Interviewer: The target is an anti-sigma factor antagonist from Acetobacteraceae, possibly one domain of it, and the binder is a nanobody. Residues are numbered sequentially along each chain, not by an antibody scheme.
Target sequence: MDLAFETLPSGALCIALTGRLDITGASAVELRFTALAAGHKAVVVDMDGVEFMASMGLRLLVMAARAANSKGGRLVLWRPRPVVADVITTSGLDALLPMVTELSEAESRVQA
Starting nanobody: EVQLVESGGGLVQAGGSLRLSCVASGITSHLDLAAWYRQPPGNERDWVATILGDFIFYADSVKGRFTVSRDNAKNTLYLQMNSLEPEDTATYYCWDLDNGIWGQGTLVTVSS

Folding the sequences together gives this model.
């Protein structure tokens, strides 16, 4: 599991995750991901590179979304693959972890 | 092989209470990510609540009336249902998302 990040022209932080968000993958990026998400009010997580997500990965996303929301900010998932999107939907967490396919929509939602 | 067994369903008058149990057996992991669903007669399964580690999430229709808890020593998930309404009549299912398994369900009937 690899993590990269950049600031978008809108000022939102884009965090790109690549690999598997299983126990090992989530643990490998936990400190960096949590620090980045806690430090920013507008967070876009690029999920296109995430092949799989288990409970620890979902927990990581939930903690980041709650941290952003508590600061009056937003966190949005951009382009999660169907297998990952299904985990979020089946867990009933769509409202906390909004999922979009277009970057422009992701940026609009996090700046609201 | 992991099995989930729900129990505690039955007939109750509107305004009453029931406590459902979901016991997991044959475990290779605990109920770290689990959910309660319900299927009203003639309808599809609706999400009720999710437990994810220490986080608990509820559908808006049950917030303030239903409470989820877990006993890790017994590998048991509970659903305390208070202020039951006829619209709560359904078969209630436990879902273990990490193992991808459902229980057999327990019927709750709320009479007016």
């Amino acid at each position: 599991m690899d993590l990269a990040f950049e600031t978008l022209p809108s000022g939102a932080l884009c965090i790109a995750l690549t690999g598997r968000l299983d126990i090992t993958g989530a643990s490998a990026v936990e400190l960096r991901f949590t620090a980045l998400a806690a430090g920013h009010k507008a967070v876009v997580v690029d999920m296109d590179g995430v092949e799989f997500m288990a409970s620890m990965g979902l927990r990581l996303l939930v903690m980041a979304a709650r941290a952003a929301n508590s600061k009056g900010g937003r966190l949005v998932l951009w382009r999660p693959r169907p297998v990952v999107a299904d985990v979020i939907t089946t867990s009933g967490l769509d409202a906390l972890l909004p999922m979009v396919t277009e970057l422009s929509e992701a940026e609009s939602r996090v700046q609201a | 092989e992991v099995q989930l067994v729900e129990s505690g369903g039955g007939l109750v008058q509107a305004g009453g209470s029931l406590r459902l149990s979901c016991v997991a057996s044959g475990i290779t992991s605990h109920l770290d990510l689990a959910a309660w669903y319900r299927q009203p007669p003639g309808n599809e399964r609706d999400w009720v609540a999710t437990i994810l580690g220490d986080f608990i999430f509820y559908a808006d229709s049950v917030k303030g009336r239903f409470t989820v808890s877990r006993d890790n020593a017994k590998n048991t998930l509970y659903l305390q249902m208070n202020s039951l309404e006829p619209e709560d009549t359904a078969t209630y299912y436990c879902w273990d998302l990490d193992n991808g398994i459902w229980g057999q369900g327990t019927l709750v009937t709320v009479s007016s």
The structures and the effects of mutations are all computed, the effects from scores of the modelled interface; nothing here is measured in an experiment. Step 1 is Phe55Gln, in the nanobody's CDR2. What does swapping this aromatic ring for a polar amide do?

Designer: It is expected to hurt, and by a large margin, so the starting sequence remains the working design. Phe55 lies against the target's Arg59, Val62, Met63 and Arg66, all on a helix. With Gln55, the model finds no reliable placement for the binder, so there are no new contacts to compare. A likely reason is that glutamine is too polar to replace the ring beside Val62 and Met63.

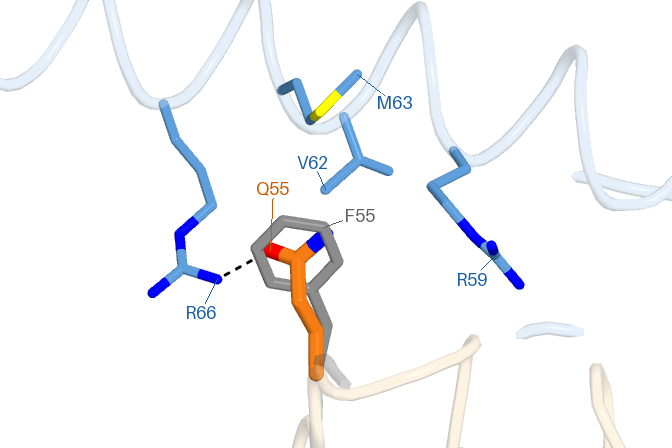
Phe55Gln, with the old side chain in gray, the new one in orange and the target's Arg59, Val62, Met63 and Arg66 in blue. These views use one predicted model apiece and draw its polar contacts as dashes; some don't hold up in repeat predictions, and the text doesn't count them.

Interviewer: Step 2 stays in CDR2 with Leu52Val, one hydrophobic residue for a slightly smaller one. Does the difference matter?

Designer: Yes, predicted affinity decreases, and the mutation is dropped. Leu52 touches Ser55, Leu58, Arg59 and Val62 of the target, whereas Val52 keeps only Arg59. The shorter side chain probably leaves the hydrophobic patch around Leu58 and Val62 poorly covered.

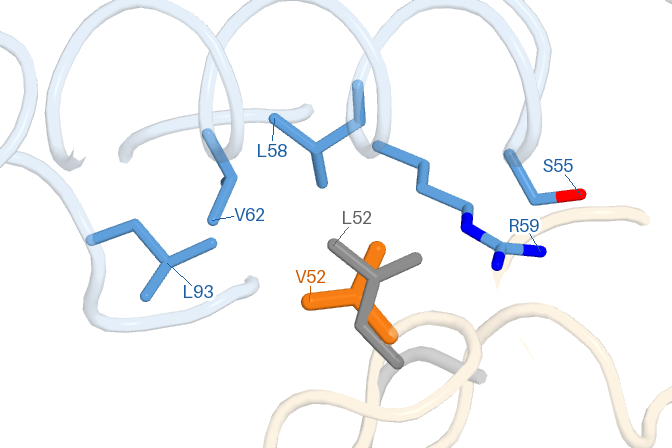
Leu52Val, drawn with the target's Ser55, Leu58, Arg59, Val62 and Leu93.

Interviewer: Step 3 is Ile56Glu, also in CDR2, which puts a negative charge where there was a greasy side chain. What is its effect?

Designer: The predicted effect is positive, and Glu56 joins the working design. The contacts don't explain it: neither Ile56 nor Glu56 has a steady contact with the target. One tentative inference is that a charged side chain is more at ease than an oily one where it has no partner.

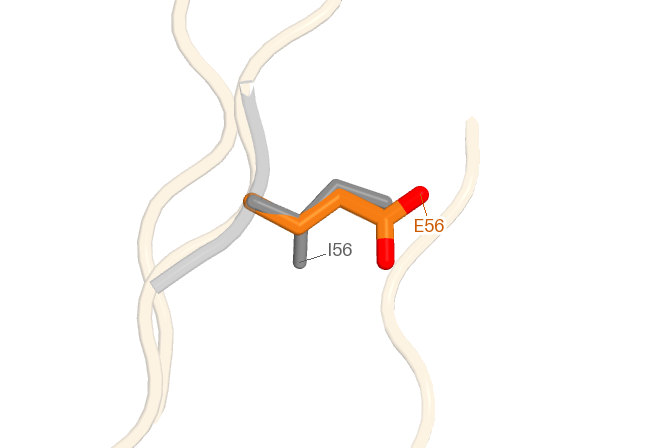
Ile56Glu, where no target residue is close enough to be drawn.

Interviewer: Step 4 returns to Phe55Gln, now with Glu56 in place. Is the answer the same as before?

Designer: No, this time the predicted effect is close to neutral, so Phe55 stays in the working design. Phe55 now contacts Val62, Met63 and Arg66, and Gln55 trades all of that for a hydrogen bond to Arg66. That polar contact may offset the lost hydrophobic ones. Neighbors shift too: the binder's Phe57 gains Arg66 but loses Leu96. Why the same mutation costs so much more in the starting design isn't clear from the contacts.

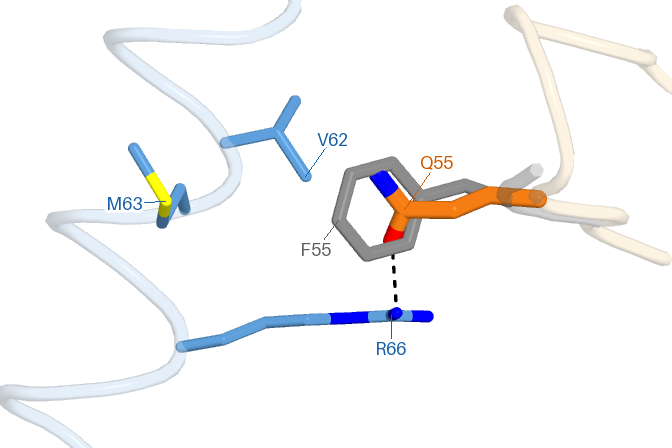
Phe55Gln in the design carrying Glu56, with the target's Val62, Met63 and Arg66.

Interviewer: Step 5 moves to CDR3 with Asp98Thr, which removes a charge but keeps a polar side chain. How does it fare?

Designer: Predicted affinity hardly changes, and Asp98 is kept. Its side chain hydrogen-bonds to the backbone of the target's Ser55, while Thr98 has no steady contact. The inference is that this one hydrogen bond adds little by itself in this version of the design.

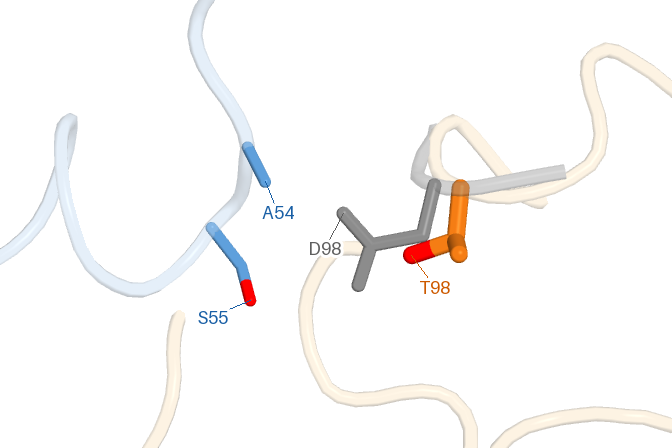
Asp98Thr, beside the target's Ala54 and Ser55.

Interviewer: Step 6 is Phe55Asp. There is an arginine on the target nearby, so does an acid suit this position?

Designer: It is expected to hurt, so Phe55 stays. Asp55 does form a salt bridge with Arg66, but contact with Val62 and Met63 disappears. A small, charged side chain is probably a poor match for those two hydrophobic residues, and the salt bridge doesn't make up for it.

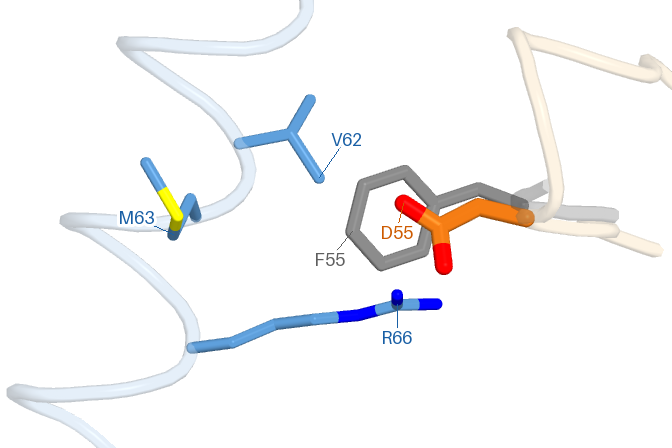
Phe55Asp, with the target's Val62, Met63 and Arg66.

Interviewer: Step 7 makes two changes at once, Ser29Ala in CDR1 and Phe57Val in CDR2. What happens to the pair?

Designer: Predicted affinity decreases, and neither mutation is carried forward. Position 29 has no steady target contact before or after. At position 57, the phenylalanine rests on Val62, Leu93 and Leu96, while Val57 only grazes Gly92 and Leu93. Losing the aromatic surface is the likelier cause, but the pair alone can't prove it.

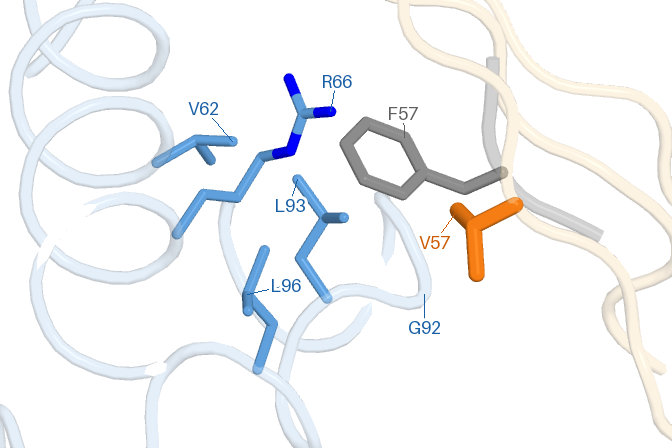
Phe57Val from the double mutant, with the target's Val62, Arg66, Gly92, Leu93 and Leu96.

Interviewer: Step 8 tests Phe57Val alone. Does that settle the question?

Designer: Largely: the predicted effect is again negative, so the valine is enough to do harm without Ser29Ala. The working design keeps Phe57. As before, Val57 gives up Val62 and Leu96 and makes only slight contact with Gly92 and Leu93. Valine is probably too small to cover this hydrophobic spot, where a target helix meets a loop.

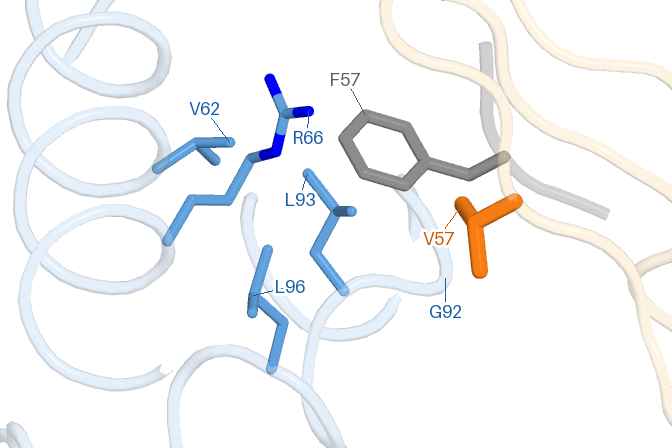
Phe57Val as a single mutation, with the target's Val62, Arg66, Gly92, Leu93 and Leu96.

Interviewer: Step 9 pairs Asp32Thr in CDR1 with Asp98Leu in CDR3, so two acids go at once. What is the prediction?

Designer: A large loss of predicted affinity, and both acids stay. Asp32 has a hydrogen bond to Ser55 and a salt bridge with Arg59, and Thr32 is left with a faint touch on Ser55. Leu98 loses the hydrogen bond to the backbone of Ser55. Removing negative charge near Arg59 is a plausible cause, but the two mutations aren't separated.

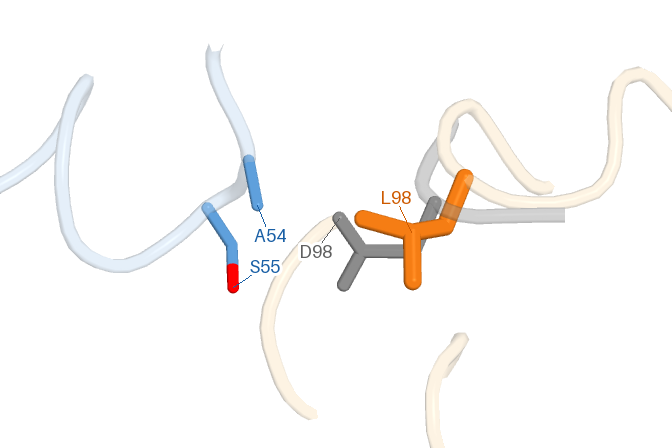
Asp98Leu from the double mutant, beside the target's Ala54 and Ser55.

Interviewer: Step 10 is Gly53Arg in CDR2, from no side chain to a long, charged one. Which way does it go?

Designer: It is expected to help, and Arg53 enters the working design. Gly53 only brushes Arg59, whereas Arg53 hydrogen-bonds to Ser55 and lies against Ser55, Met56 and Arg59. Next to it, the binder's Asp54 now forms a salt bridge with Arg59. The gain probably comes from a long side chain reaching a surface that glycine leaves uncovered.

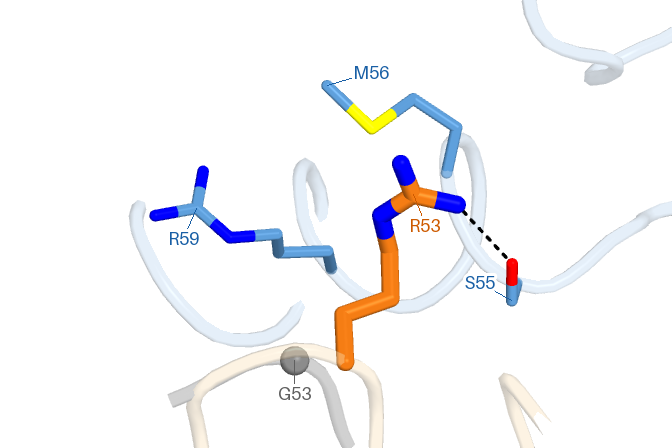
Gly53Arg, with the target's Ser55, Met56 and Arg59.

Interviewer: Step 11 is Leu97Met in CDR3, a swap between two hydrophobic residues. Is there anything in it?

Designer: There is: predicted affinity increases, and Met97 is carried forward. Leu97 contacts only Val87 at this stage, while Met97 reaches Ala54, Ser55 and Val87. The longer side chain likely spans more of the surface while staying nonpolar.

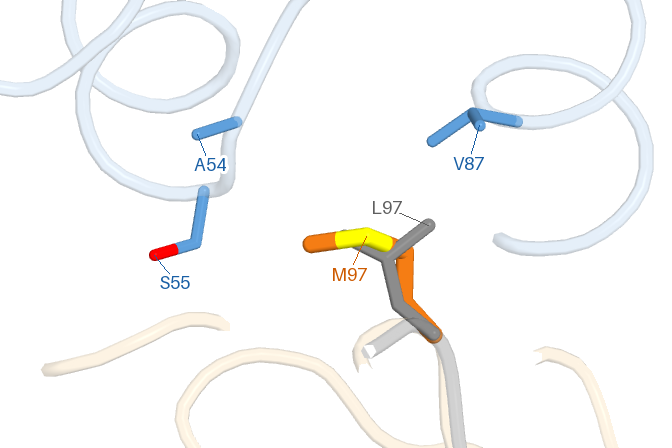
Leu97Met, with the target's Ala54, Ser55 and Val87.

Interviewer: Step 12 goes back to position 52 with Leu52Trp. Valine is smaller than leucine, so what about something much larger?

Designer: The predicted effect is strongly negative, and Leu52 stays. Leu52 sits against Ser55, Leu58 and Arg59, but with Trp52 the model gives no trustworthy placement of the binder. The ring system may simply be too big for the space leucine fills.

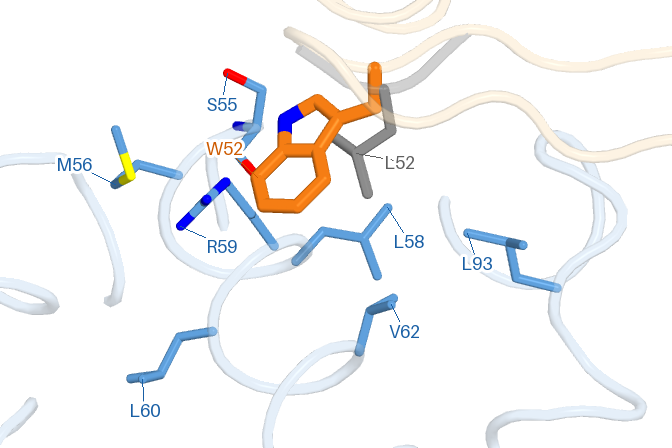
Leu52Trp laid onto the earlier design's pose, with the target's Ser55, Met56, Leu58, Arg59, Leu60, Val62 and Leu93.

Interviewer: Step 13 is Leu52Pro, a compact and rigid residue at the same place. How does it do?

Designer: It is expected to hurt badly, so leucine is kept again. Pro52 loses Ser55 and Leu58 and only skims Arg59. The damage spreads, with Arg53 losing its hydrogen bond to Ser55 and Trp47, in the framework, losing Ser91. Proline is probably too short to reach the helix as leucine does.

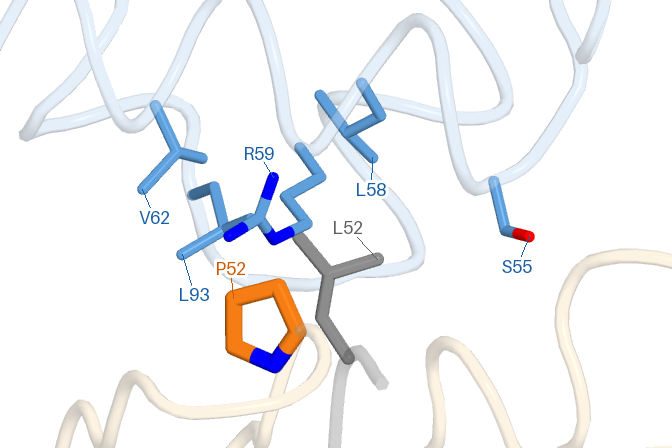
Leu52Pro, with the target's Ser55, Leu58, Arg59, Val62 and Leu93.

Interviewer: Step 14 combines Leu33Gly in CDR1 with Arg53Trp in CDR2. One side chain vanishes and another becomes a large aromatic. What is the net result?

Designer: Predicted affinity increases, and both mutations join the working design. Gly33 gives up the contact with Leu58 and grazes Ser55. Trp53 keeps the hydrogen bond to Ser55 and covers Ser55, Met56 and Arg59. Elsewhere, Leu52 gains Val62 and Trp95 gains Val87. The broad aromatic surface may outweigh what is lost at position 33, but the pair doesn't show how much each mutation contributes.

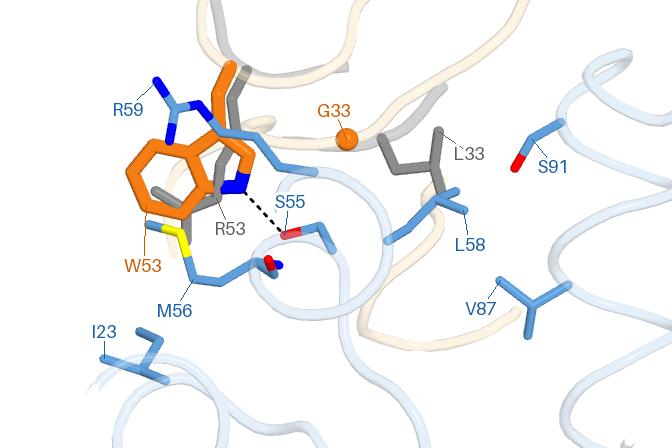
Arg53Trp and Leu33Gly, with the target's Ile23, Ser55, Met56, Leu58, Arg59, Val87 and Ser91.

Interviewer: Step 15 is another pair in CDR2, Leu52Arg with Phe57Val. What do the predictions say?

Designer: They point to a large drop in predicted affinity, and neither mutation is kept. Leu52 covers Ser55, Leu58, Arg59 and Val62, and Phe57 covers Leu93 and Leu96, but the double mutant has no dependable pose. Phe57Val is already unfavorable alone in an earlier design. A positive charge facing Leu58, Val62 and the target's own Arg59 plausibly adds to the harm, though Leu52Arg isn't tested alone.

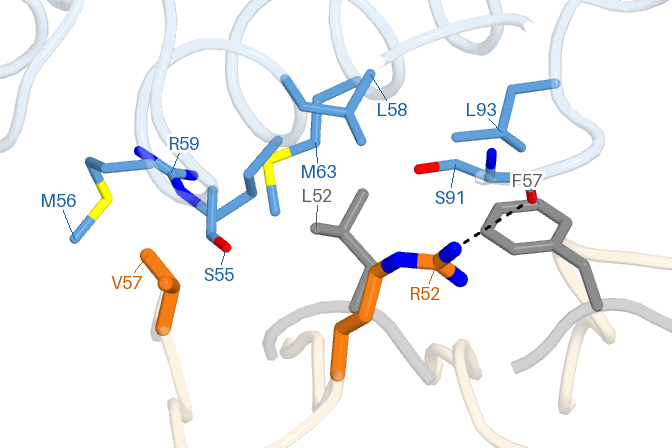
Leu52Arg and Phe57Val, with the target's Ser55, Met56, Leu58, Arg59, Met63, Ser91 and Leu93.

Interviewer: Step 16 is Gly33Tyr, which puts a large side chain back into CDR1. Is that useful?

Designer: No, the predicted effect is negative, and Gly33 remains. That is surprising from the contacts, since Tyr33 touches Ser55 and Ser91 and hydrogen-bonds to Ser91. The one loss listed is Trp95's contact with Ser91. Perhaps the tyrosine's bulk costs more than its new contacts return.

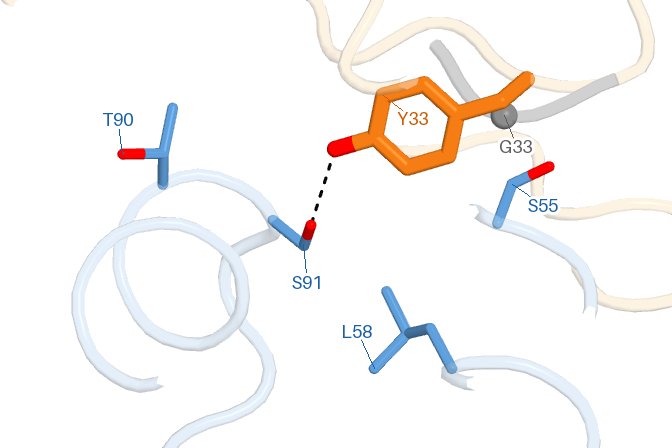
Gly33Tyr, with the target's Ser55, Leu58, Thr90 and Ser91.

Interviewer: Step 17 joins Asp32Asn in CDR1 to Trp95Lys in CDR3. How does this pair come out?

Designer: It is expected to hurt, so the working design stands. Position 32 only brushes Ser55 with either residue. Trp95 covers Val87, Thr90 and Ser91, while Lys95 has just a light touch on Thr90. Met97 also loses Val87, and the framework's Trp102 loses Thr90. Lysine's lack of a broad aromatic surface is the likelier cause, though the mutations aren't tested separately.

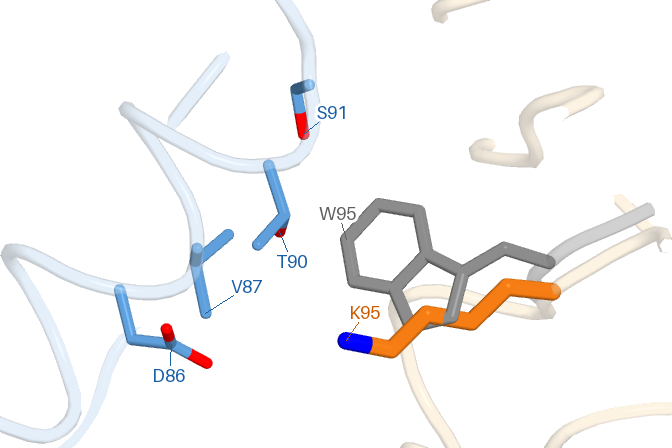
Trp95Lys from the double mutant, with the target's Asp86, Val87, Thr90 and Ser91.

Interviewer: So which design finishes best?

Designer: The one from step 14, which is predicted to be far better than the start. It differs by Leu33Gly, Gly53Trp, Ile56Glu and Leu97Met.
Final nanobody: EVQLVESGGGLVQAGGSLRLSCVASGITSHLDGAAWYRQPPGNERDWVATILWDFEFYADSVKGRFTVSRDNAKNTLYLQMNSLEPEDTATYYCWDMDNGIWGQGTLVTVSS

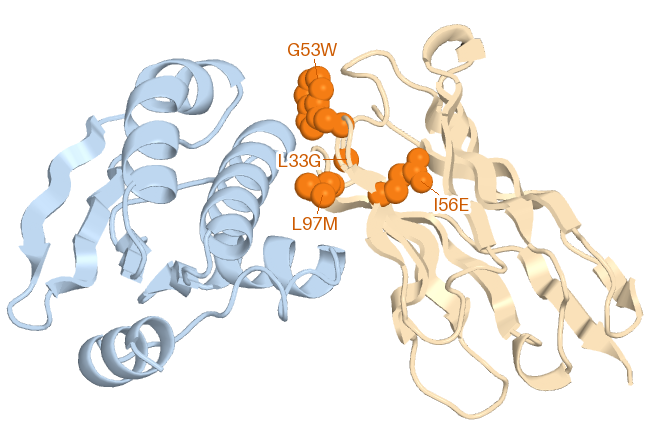
The whole final complex, with the target in pale blue, the binder in pale orange and the side chains that differ from the start as orange spheres.

Interviewer: What, then, does this target want from a binder?

Designer: The predictions favor a hydrophobic CDR2 against the helix that carries Leu58, Arg59, Val62 and Met63. Position 52 wants leucine: valine, proline and tryptophan all lose, and arginine fails in a pair. Position 57 wants phenylalanine, which reaches Leu93 and Leu96; valine is too little. Phenylalanine is also the safest choice at 55, where aspartate hurts and glutamine ranges from neutral to very harmful depending on the design around it.

Position 53 rewards a large side chain that can cover Met56 and Arg59 and hydrogen-bond to Ser55. Arginine helps alone; tryptophan helps further, but only as tested together with Leu33Gly. With Trp53 present, glycine at 33 is preferred to tyrosine.

In CDR3, methionine at 97 is favored over leucine, and Trp95 looks worth keeping against Val87, Thr90 and Ser91, though its only test is in a pair. Acids suit the area around Ser55 and Arg59: Asp54 pairs with Arg59 in the final model, and losing Asp32 and Asp98 together is costly, although Asp98Thr alone is neutral. Glutamate at 56 helps for reasons the contacts don't show.

What to avoid is shrinking the hydrophobic residues at 52 and 57, placing charge against the greasy part of the helix, and assuming that a new hydrogen bond or salt bridge pays for lost hydrophobic contact. Tyr37, Trp47 and Thr50 also hold the stretch from Thr90 to Gly92 in the model, but no mutation tests them.